# Reading a minibinder interface, swap by swap

The target is a transcriptional repressor from Actinomycetes, possibly just one domain of it.

Target sequence: MTSIEAPELLREAGLRVTRPRVAVLDALERTPHADTATVIDAARTLVPDVSHQAVYDTLAALTEVGIVRRIQPHGHTARYERRVGDNHHHVVCRGCGDIADVD

Starting binder: SLRKEIVRLVREFQKLVRKESGRDVDVEFVIDKDENIFLYVGGNALHVVARLIMENKKVRKLFNKIVKLAKKFERLNPLKDDGQYIFSPYQQ

A model of the two together, with the target as the first chain:
Amino acid sequence: MTSIEAPELLREAGLRVTRPRVAVLDALERTPHADTATVIDAARTLVPDVSHQAVYDTLAALTEVGIVRRIQPHGHTARYERRVGDNHHHVVCRGCGDIADVD
Amino acid sequence: SLRKEIVRLVREFQKLVRKESGRDVDVEFVIDKDENIFLYVGGNALHVVARLIMENKKVRKLFNKIVKLAKKFERLNPLKDDGQYIFSPYQQ
Repeated sequence: MTSIEAPELLREAGLRVTRPRVAVLDALERTPHADTATVIDAARTLVPDVSHQAVYDTLAALTEVGIVRRIQPHGHTARYERRVGDNHHHVVCRGCGDIADVD
Repeated sequence: SLRKEIVRLVREFQKLVRKESGRDVDVEFVIDKDENIFLYVGGNALHVVARLIMENKKVRKLFNKIVKLAKKFERLNPLKDDGQYIFSPYQQ
């Protein structure tokens, strides 16, 4: 994999390494364009008791520092992805909100 | 104007994708305040259009030109809040 490990991403962003932050970043590596519910389910693999609010707060913090990108196609739920330092673009299904990446 | 040039290229993009896919695809380009580009497609054309952009040189070149000009337009006309610029092949 060409992905940077979650603890390293957190340190480079100046964030303390915590289990919820690692779990969220690992979830987004496995599931691109995940909505919050999907992130919660995946994060519970590492942190079984993580709350919805803790995941929401983690996503907000990671987005604020720029290591996660929040994408909200008009009329659809917000999706999240790791911001892997590149310029990729999104093709969006107008009817269902599914997303495909293009470089 | 720059907007009219972008719309003209979006019309060309829709025609090219229809030709290359054999499908009656509708497209729309959107850029938000963070310069995120969204290409909306209708129907079940999502993966066909994404594949054409990645694999077809003519489609890719035109896509990239539209992206470049849309970003230029947003930089010259900065969006506030959650606004978006929409470039539709059916605009004047």

Every structure here is predicted, and every verdict on binding is computed from those structures rather than measured.

## Trial 1: Val41→Ile and Ile53→Leu

Problem: Binder Val41 touches target Val91 and forms backbone hydrogen bonds with Val92 and Arg94, while binder Ile53 meets target Val102. What do isoleucine at 41 and leucine at 53 change?

Solution: Predicted binding is about the same, so the starting design remains the current lead. Both similar, nonpolar replacements keep those contacts, although binder Met54 and Phe63 leave target Val102.

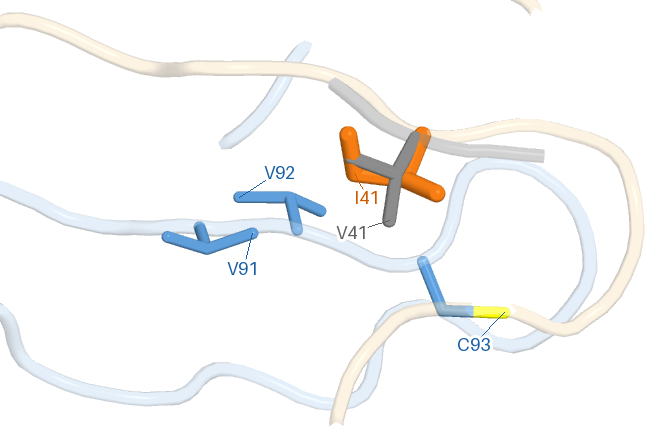
Val41→Ile, with the old side chain gray, the new one orange, and target Val91, Val92 and Cys93 blue. In every panel, a dashed line is a polar contact in that particular model; the text follows the consensus of the predictions, so the two can differ.

## Trial 2: Leu39→Ser and Leu46→Val

Problem: Binder Leu39 touches target Val91 and pairs with the backbone of His90 and Val92. The binder's helical Leu46 covers target Val91 to Cys93, Asp98 and Ala100. What if both shrink?

Solution: The prediction hardly moves, and neither swap is kept. Ser39 loses the packing but retains the backbone bonds, and Val46 trades target Asp98 for Ile99. New contacts from binder His47 and Val49 may compensate.

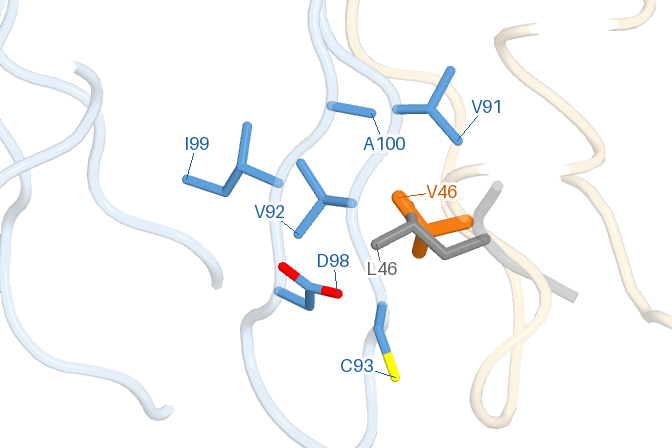
Leu46→Val beside target Val91 to Cys93 and Asp98 to Ala100.

## Trial 3: Phe38→Gly and Ile53→Tyr

Problem: Binder Phe38 lies against target Ile71, His90 and Val92, and binder Ile53 against target Val102. What happens when 38 loses a ring and 53 gains one?

Solution: This design is predicted to bind worse and has no reliable placement on the target. Glycine probably removes packing and loosens the strand, but tyrosine could share the blame.

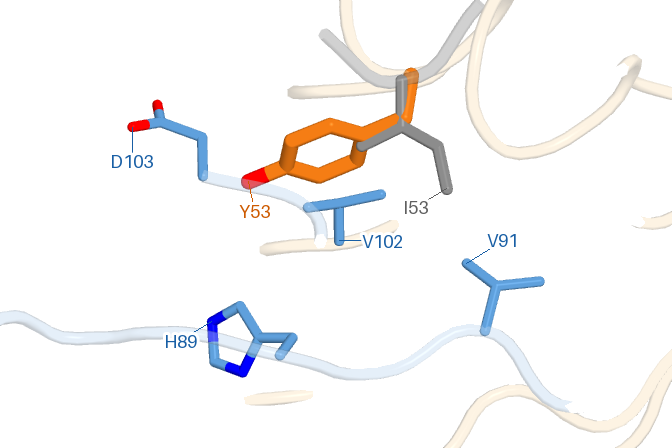
Ile53→Tyr near target His89, Val91, Val102 and Asp103.

## Trial 4: Val41→Ile

Problem: Binder Val41 sits in a strand, against target Val91. How does isoleucine fare alone?

Solution: Modelled binding is essentially unchanged, and valine stays. The same contacts persist, plausibly because both branched side chains suit a strand.

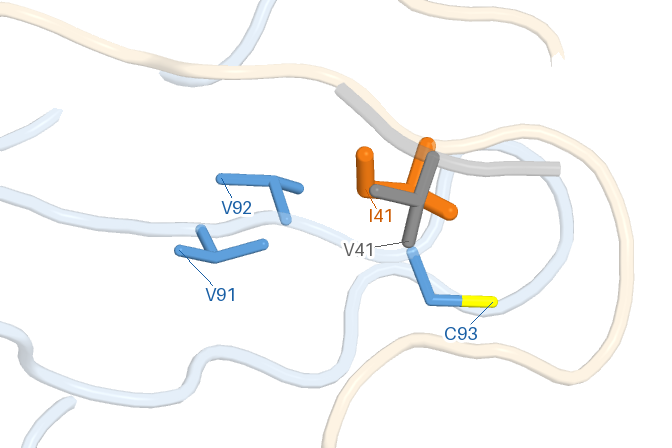
Val41→Ile alongside target Val91, Val92 and Cys93.

## Trial 5: Phe38→Tyr and Ile53→Gly

Problem: Binder Phe38 gains a hydroxyl near target Ile71, His90 and Val92, while binder Ile53 loses the side chain touching target Val102. What follows?

Solution: The pair is predicted to bind worse, with no dependable bound arrangement. Burying a hydroxyl or putting glycine in a helix could each be costly, and this trial cannot separate them.

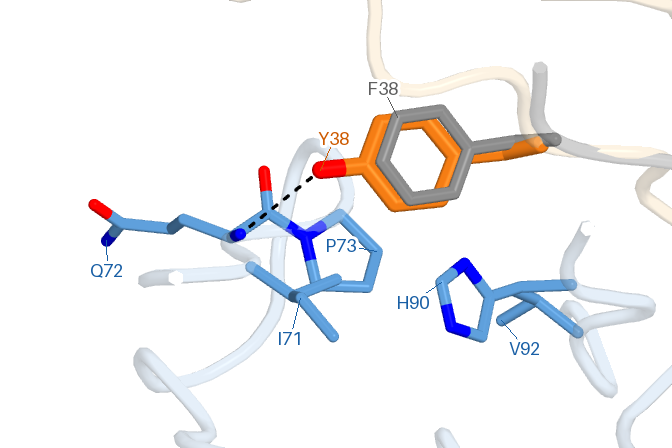
Phe38→Tyr among target Ile71, Gln72, Pro73, His90 and Val92.

## Trial 6: Ile53→Phe

Problem: Binder Ile53 reaches from its helix to target Val102. What does an aromatic ring do here?

Solution: It makes little predicted difference and is not adopted. Phe53 touches target Val91 as well as Val102, but binder Met54 and Phe63 lose Val102, perhaps cancelling the gain.

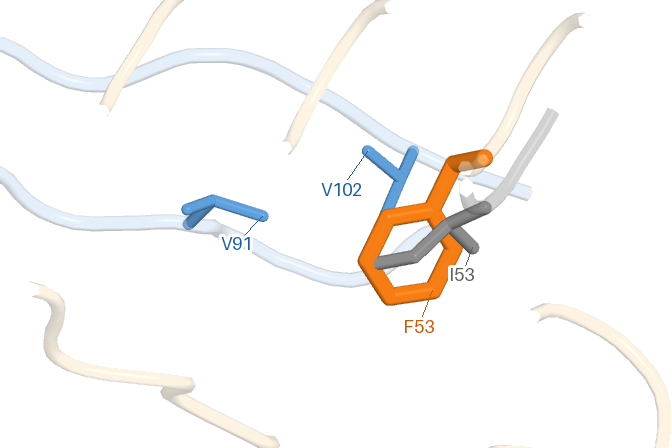
Ile53→Phe with target Val91 and Val102.

## Trial 7: Ile37→Val and Ala50→Asp

Problem: Binder Ile37 touches target His89 and bonds to the His90 backbone. Binder Ala50 grazes target Val91, Ala100 and Val102. What comes of trimming the first and charging the second?

Solution: The variant is predicted to bind worse, and its docking is uncertain. Aspartate among nonpolar neighbors is a likely cause, though valine may contribute.

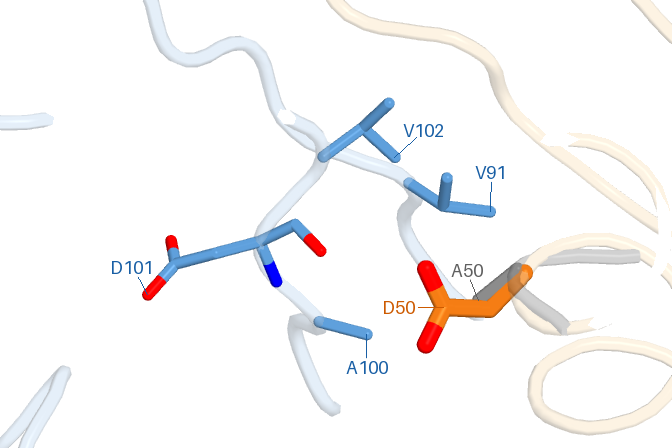
Ala50→Asp facing target Val91, Ala100, Asp101 and Val102.

## Trial 8: Asp26→Pro and Val27→Ile

Problem: Binder loop residues Asp26 and Val27 only brush target Arg94. Does a stiffer, bulkier loop matter?

Solution: Predicted binding stays level, so the current lead stands. Pro26 makes no lasting contact and Ile27 still skims that arginine, suggesting little is at stake in this pairing.

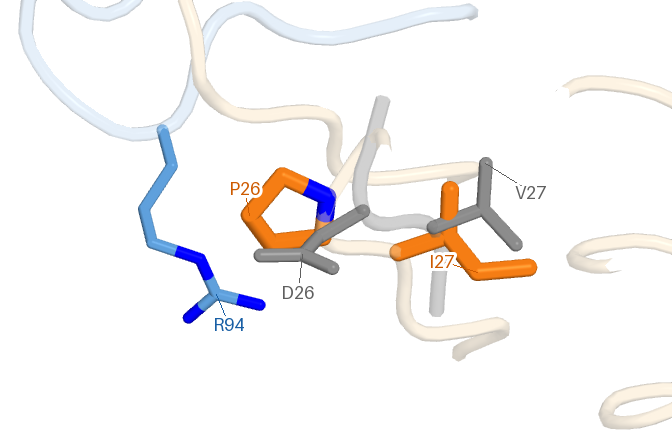
Asp26→Pro and Val27→Ile near target Arg94.

## Trial 9: Asp26→Phe

Problem: What if binder Asp26, in faint contact with target Arg94, exchanges its charge for a ring?

Solution: The computed result is a tie, and aspartate stays. Phe26 scarcely reaches the arginine either, which may explain the indifference.

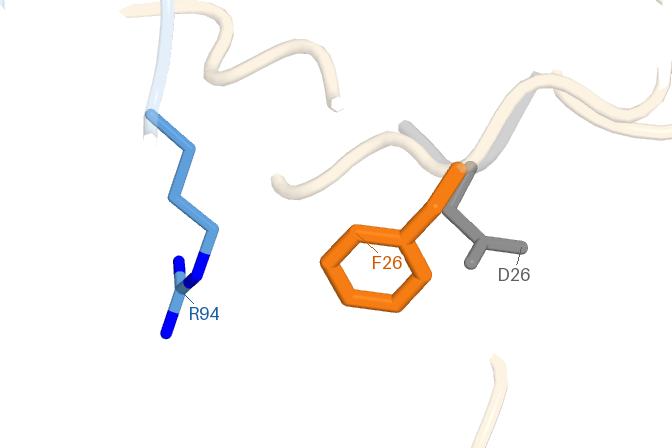
Asp26→Phe beside target Arg94.

## Trial 10: Phe13→Tyr and Val48→Pro

Problem: Binder Phe13 and Val48, in the first and second helices, have no sustained target contact. What do tyrosine and proline do there?

Solution: The design is predicted to bind better and becomes the current lead. Neither new residue engages the target. Binder Tyr40 gains a backbone hydrogen bond to target Arg94, while binder Glu28 loses its salt bridge there and binder Met54 leaves target Val102. These mixed changes do not explain the gain.

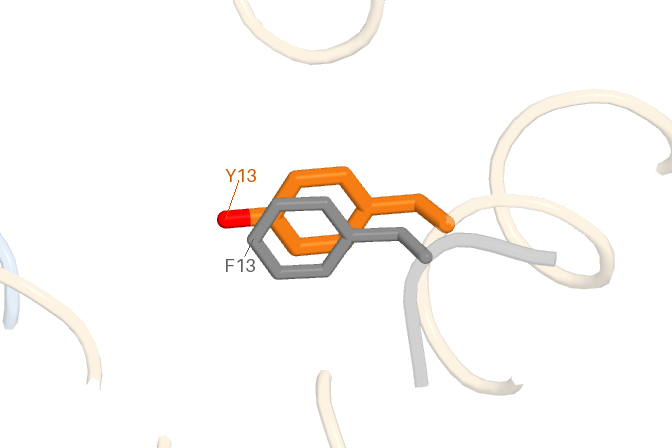
Phe13→Tyr, with no target residue near enough to draw.

## Trial 11: Gln14→Met and Val30→Ala

Problem: Binder Gln14, in the first helix, and Val30, in the first strand, also lack regular target contacts. How do methionine and alanine compare?

Solution: Together they improve predicted binding, and both are carried forward. They remain off the interface, yet binder Glu28 regains its salt bridge, and binder Asn36 and Phe38 reach target Ile71 and Gln72, respectively. Internal repacking may seat the strands differently.

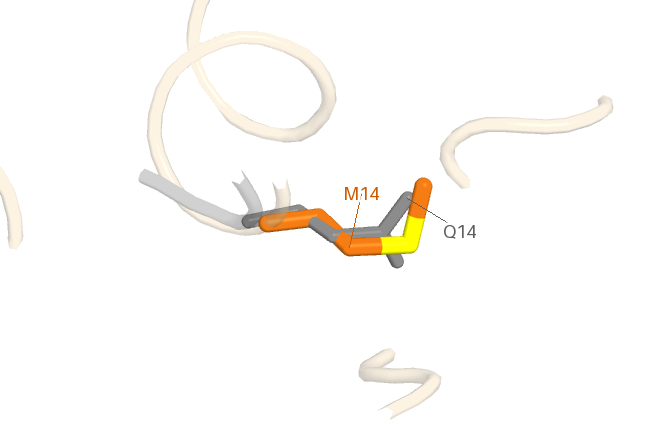
Gln14→Met, with no target residue in drawing range.

## Trial 12: Val27→Ala

Problem: Binder Val27 lightly touches target Arg94. What does a smaller side chain bring?

Solution: With alanine the design is predicted to bind better, making it the current lead. Ala27 remains peripheral, but the backbone of binder Asp26 now bonds to target Arg94, and binder Leu46 reaches target Ile99. Less bulk may let the loop settle, which the earlier isoleucine would not offer.

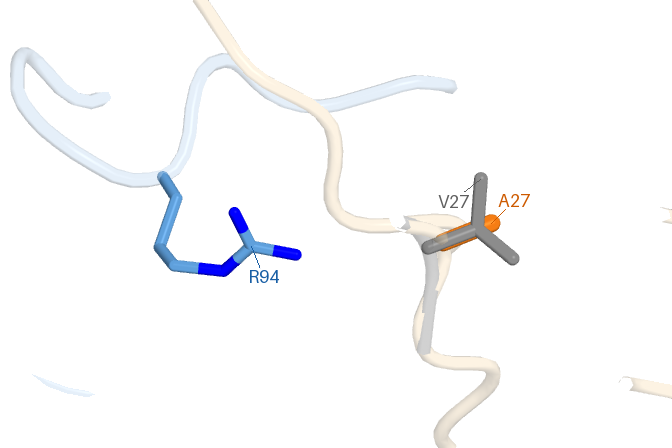
Val27→Ala next to target Arg94.

## Trial 13: Ala50→Arg

Problem: Binder Ala50 now rests on target Val91. How does a long, positive side chain fare?

Solution: It is predicted to bind worse. Arg50 contacts target Ala100 and bonds to the Asp101 backbone, but leaves Val91, and binder Leu46 loses target Ile99. Together with the aspartate trial, this suggests a site suited to something small and nonpolar.

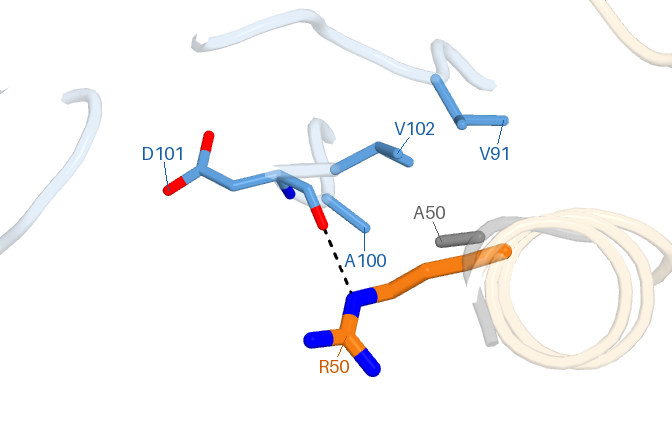
Ala50→Arg with target Val91, Ala100, Asp101 and Val102.

## Trial 14: Met54→Ile

Problem: Binder Met54 leans on target Val102. What changes with isoleucine, another nonpolar residue of similar size?

Solution: Predicted binding is far worse. Ile54 keeps that contact, but binder Arg60 loses its hydrogen bond to the backbone of target Asp103. Branching near the helix backbone may disturb the fit, though the contacts hardly explain so large a drop.

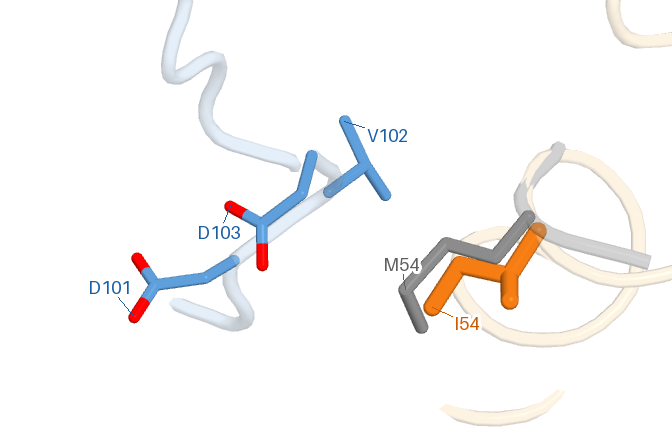
Met54→Ile beside target Asp101, Val102 and Asp103.

## Trial 15: Asn36→Phe and His47→Leu

Problem: Binder Asn36 contacts target Ile71, and binder His47 grazes target Ala100. What if both become hydrophobic?

Solution: The result is predicted to bind far worse. Phe36 meets target Arg69 instead, Leu47 stays marginal, and binder Asp26, Leu46 and Met54 lose contacts. The ring may shift the interface, but neither swap is tested alone.

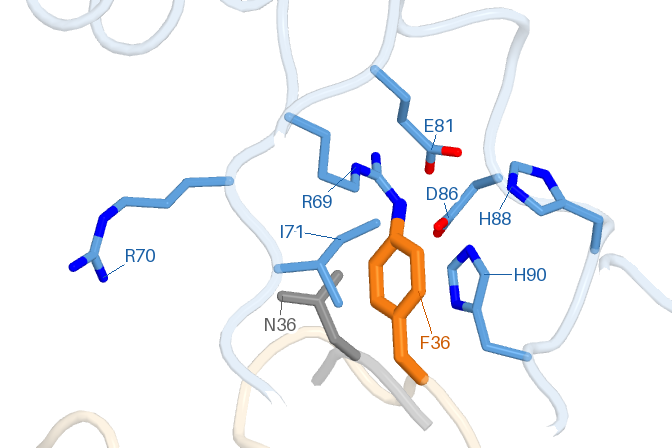
Asn36→Phe near target residues including Arg69, Arg70 and Ile71.

## Trial 16: Val41→Met and Asp82→Asn

Problem: Binder Val41 touches target Val91, while binder Asp82, in a loop, brushes target Arg70. What follows from lengthening one and neutralizing the other?

Solution: This pair is predicted to bind worse. Met41 keeps valine's contacts, Asn82 has no steady ones, and binder Asp26 holds target Arg94 by a salt bridge instead of a backbone bond. The cause is unclear.

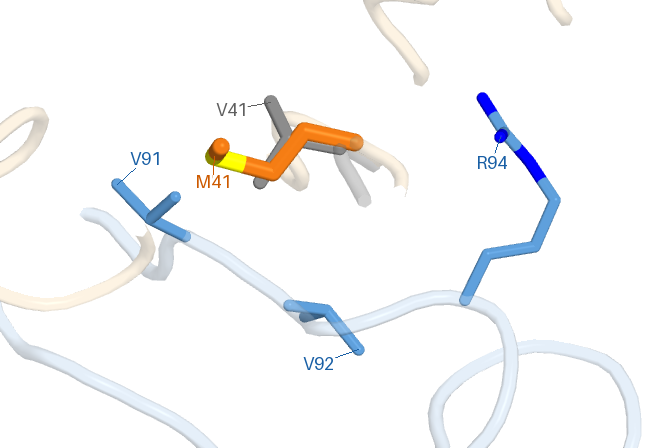
Val41→Met with target Val91, Val92 and Arg94.

## Trial 17: Val41→Met and Gln84→Thr

Problem: Binder Gln84 reaches from a loop to touch target His74 and bond to the Gln72 backbone. What happens with threonine there, and methionine again replacing binder Val41 against target Val91?

Solution: The design is predicted to bind far worse. Met41 preserves its contacts, but Thr84 loses the bond and only skims target His74. Since the previous trial shares Met41, threonine's shorter reach plausibly explains the steeper fall.

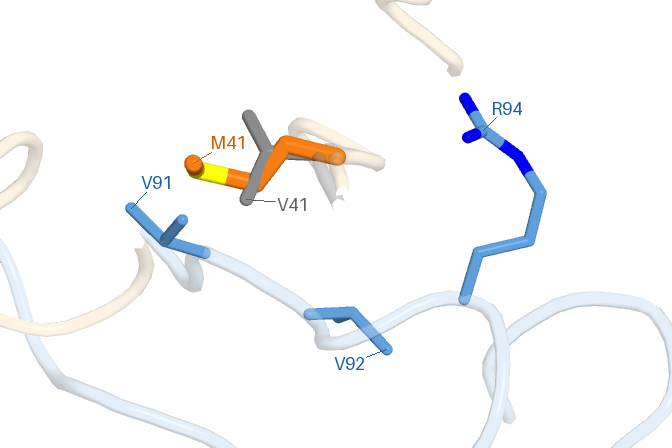
Val41→Met beside target Val91, Val92 and Arg94.

## Trial 18: Phe38→Val

Problem: Binder Phe38 now spans target Ile71, Gln72, Pro73 and Val92. How does valine, smaller but at home in strands, compare?

Solution: Binding is expected to be far worse. Val38 retains only target Val92, and binder Asn36 moves from target Ile71 to Arg69. The broad ring apparently bridges this surface, consistent with the earlier glycine and tyrosine pairs.

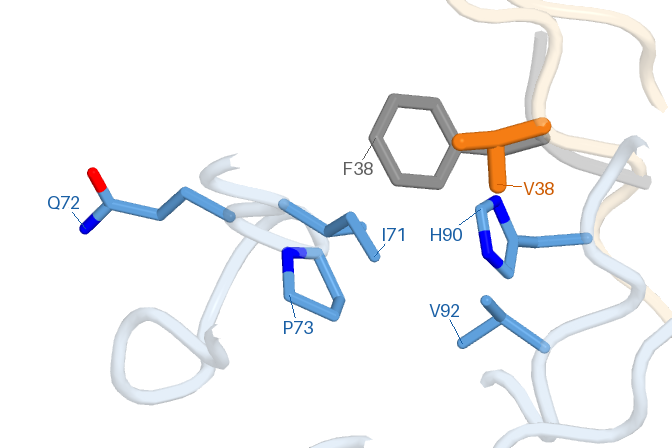
Phe38→Val among target Ile71, Gln72, Pro73, His90 and Val92.

## What this target wants

The best design comes from trial 12 and carries Phe13→Tyr, Gln14→Met, Val27→Ala, Val30→Ala and Val48→Pro. It is predicted to bind far better than the start, with a confidently modelled interface.

Final binder: SLRKEIVRLVREYMKLVRKESGRDVDAEFAIDKDENIFLYVGGNALHPVARLIMENKKVRKLFNKIVKLAKKFERLNPLKDDGQYIFSPYQQ

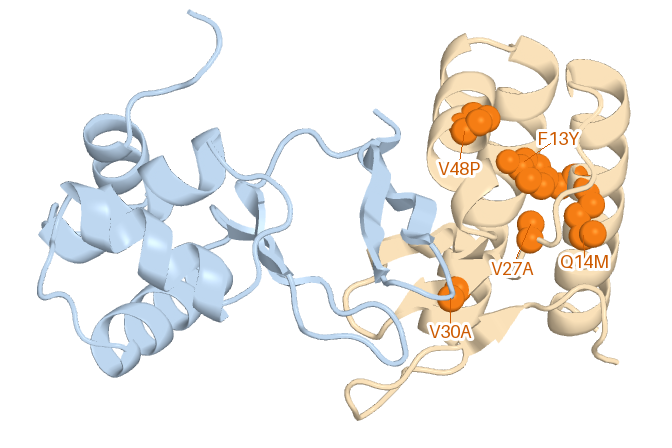
The final complex, with the target pale blue, the binder pale orange and the changed side chains as orange spheres.

The predictions favor a binder strand whose residues 37, 39 and 41 pair with the backbone of target His90, Val92 and Arg94. Valine or isoleucine suits 41. Beside that strand, they favor phenylalanine at 38 and a nonpolar helix face over target Val91 and Val102, with a small alanine at 50, flexible methionine at 54, and more freedom at 46 and 53.

Around the rim, the favored design uses binder Glu28 and the Asp26 backbone to hold target Arg94, and binder Arg60 and Gln84 to reach the target backbone. The predicted gains come from a smaller residue at 27 and from swaps away from the interface.

The predictions argue against shrinking 38, charging 50 or putting isoleucine at 54. Less certainly, since these come only in pairs, they also discourage a bulky ring at 36, methionine at 41 and a shorter side chain at 84.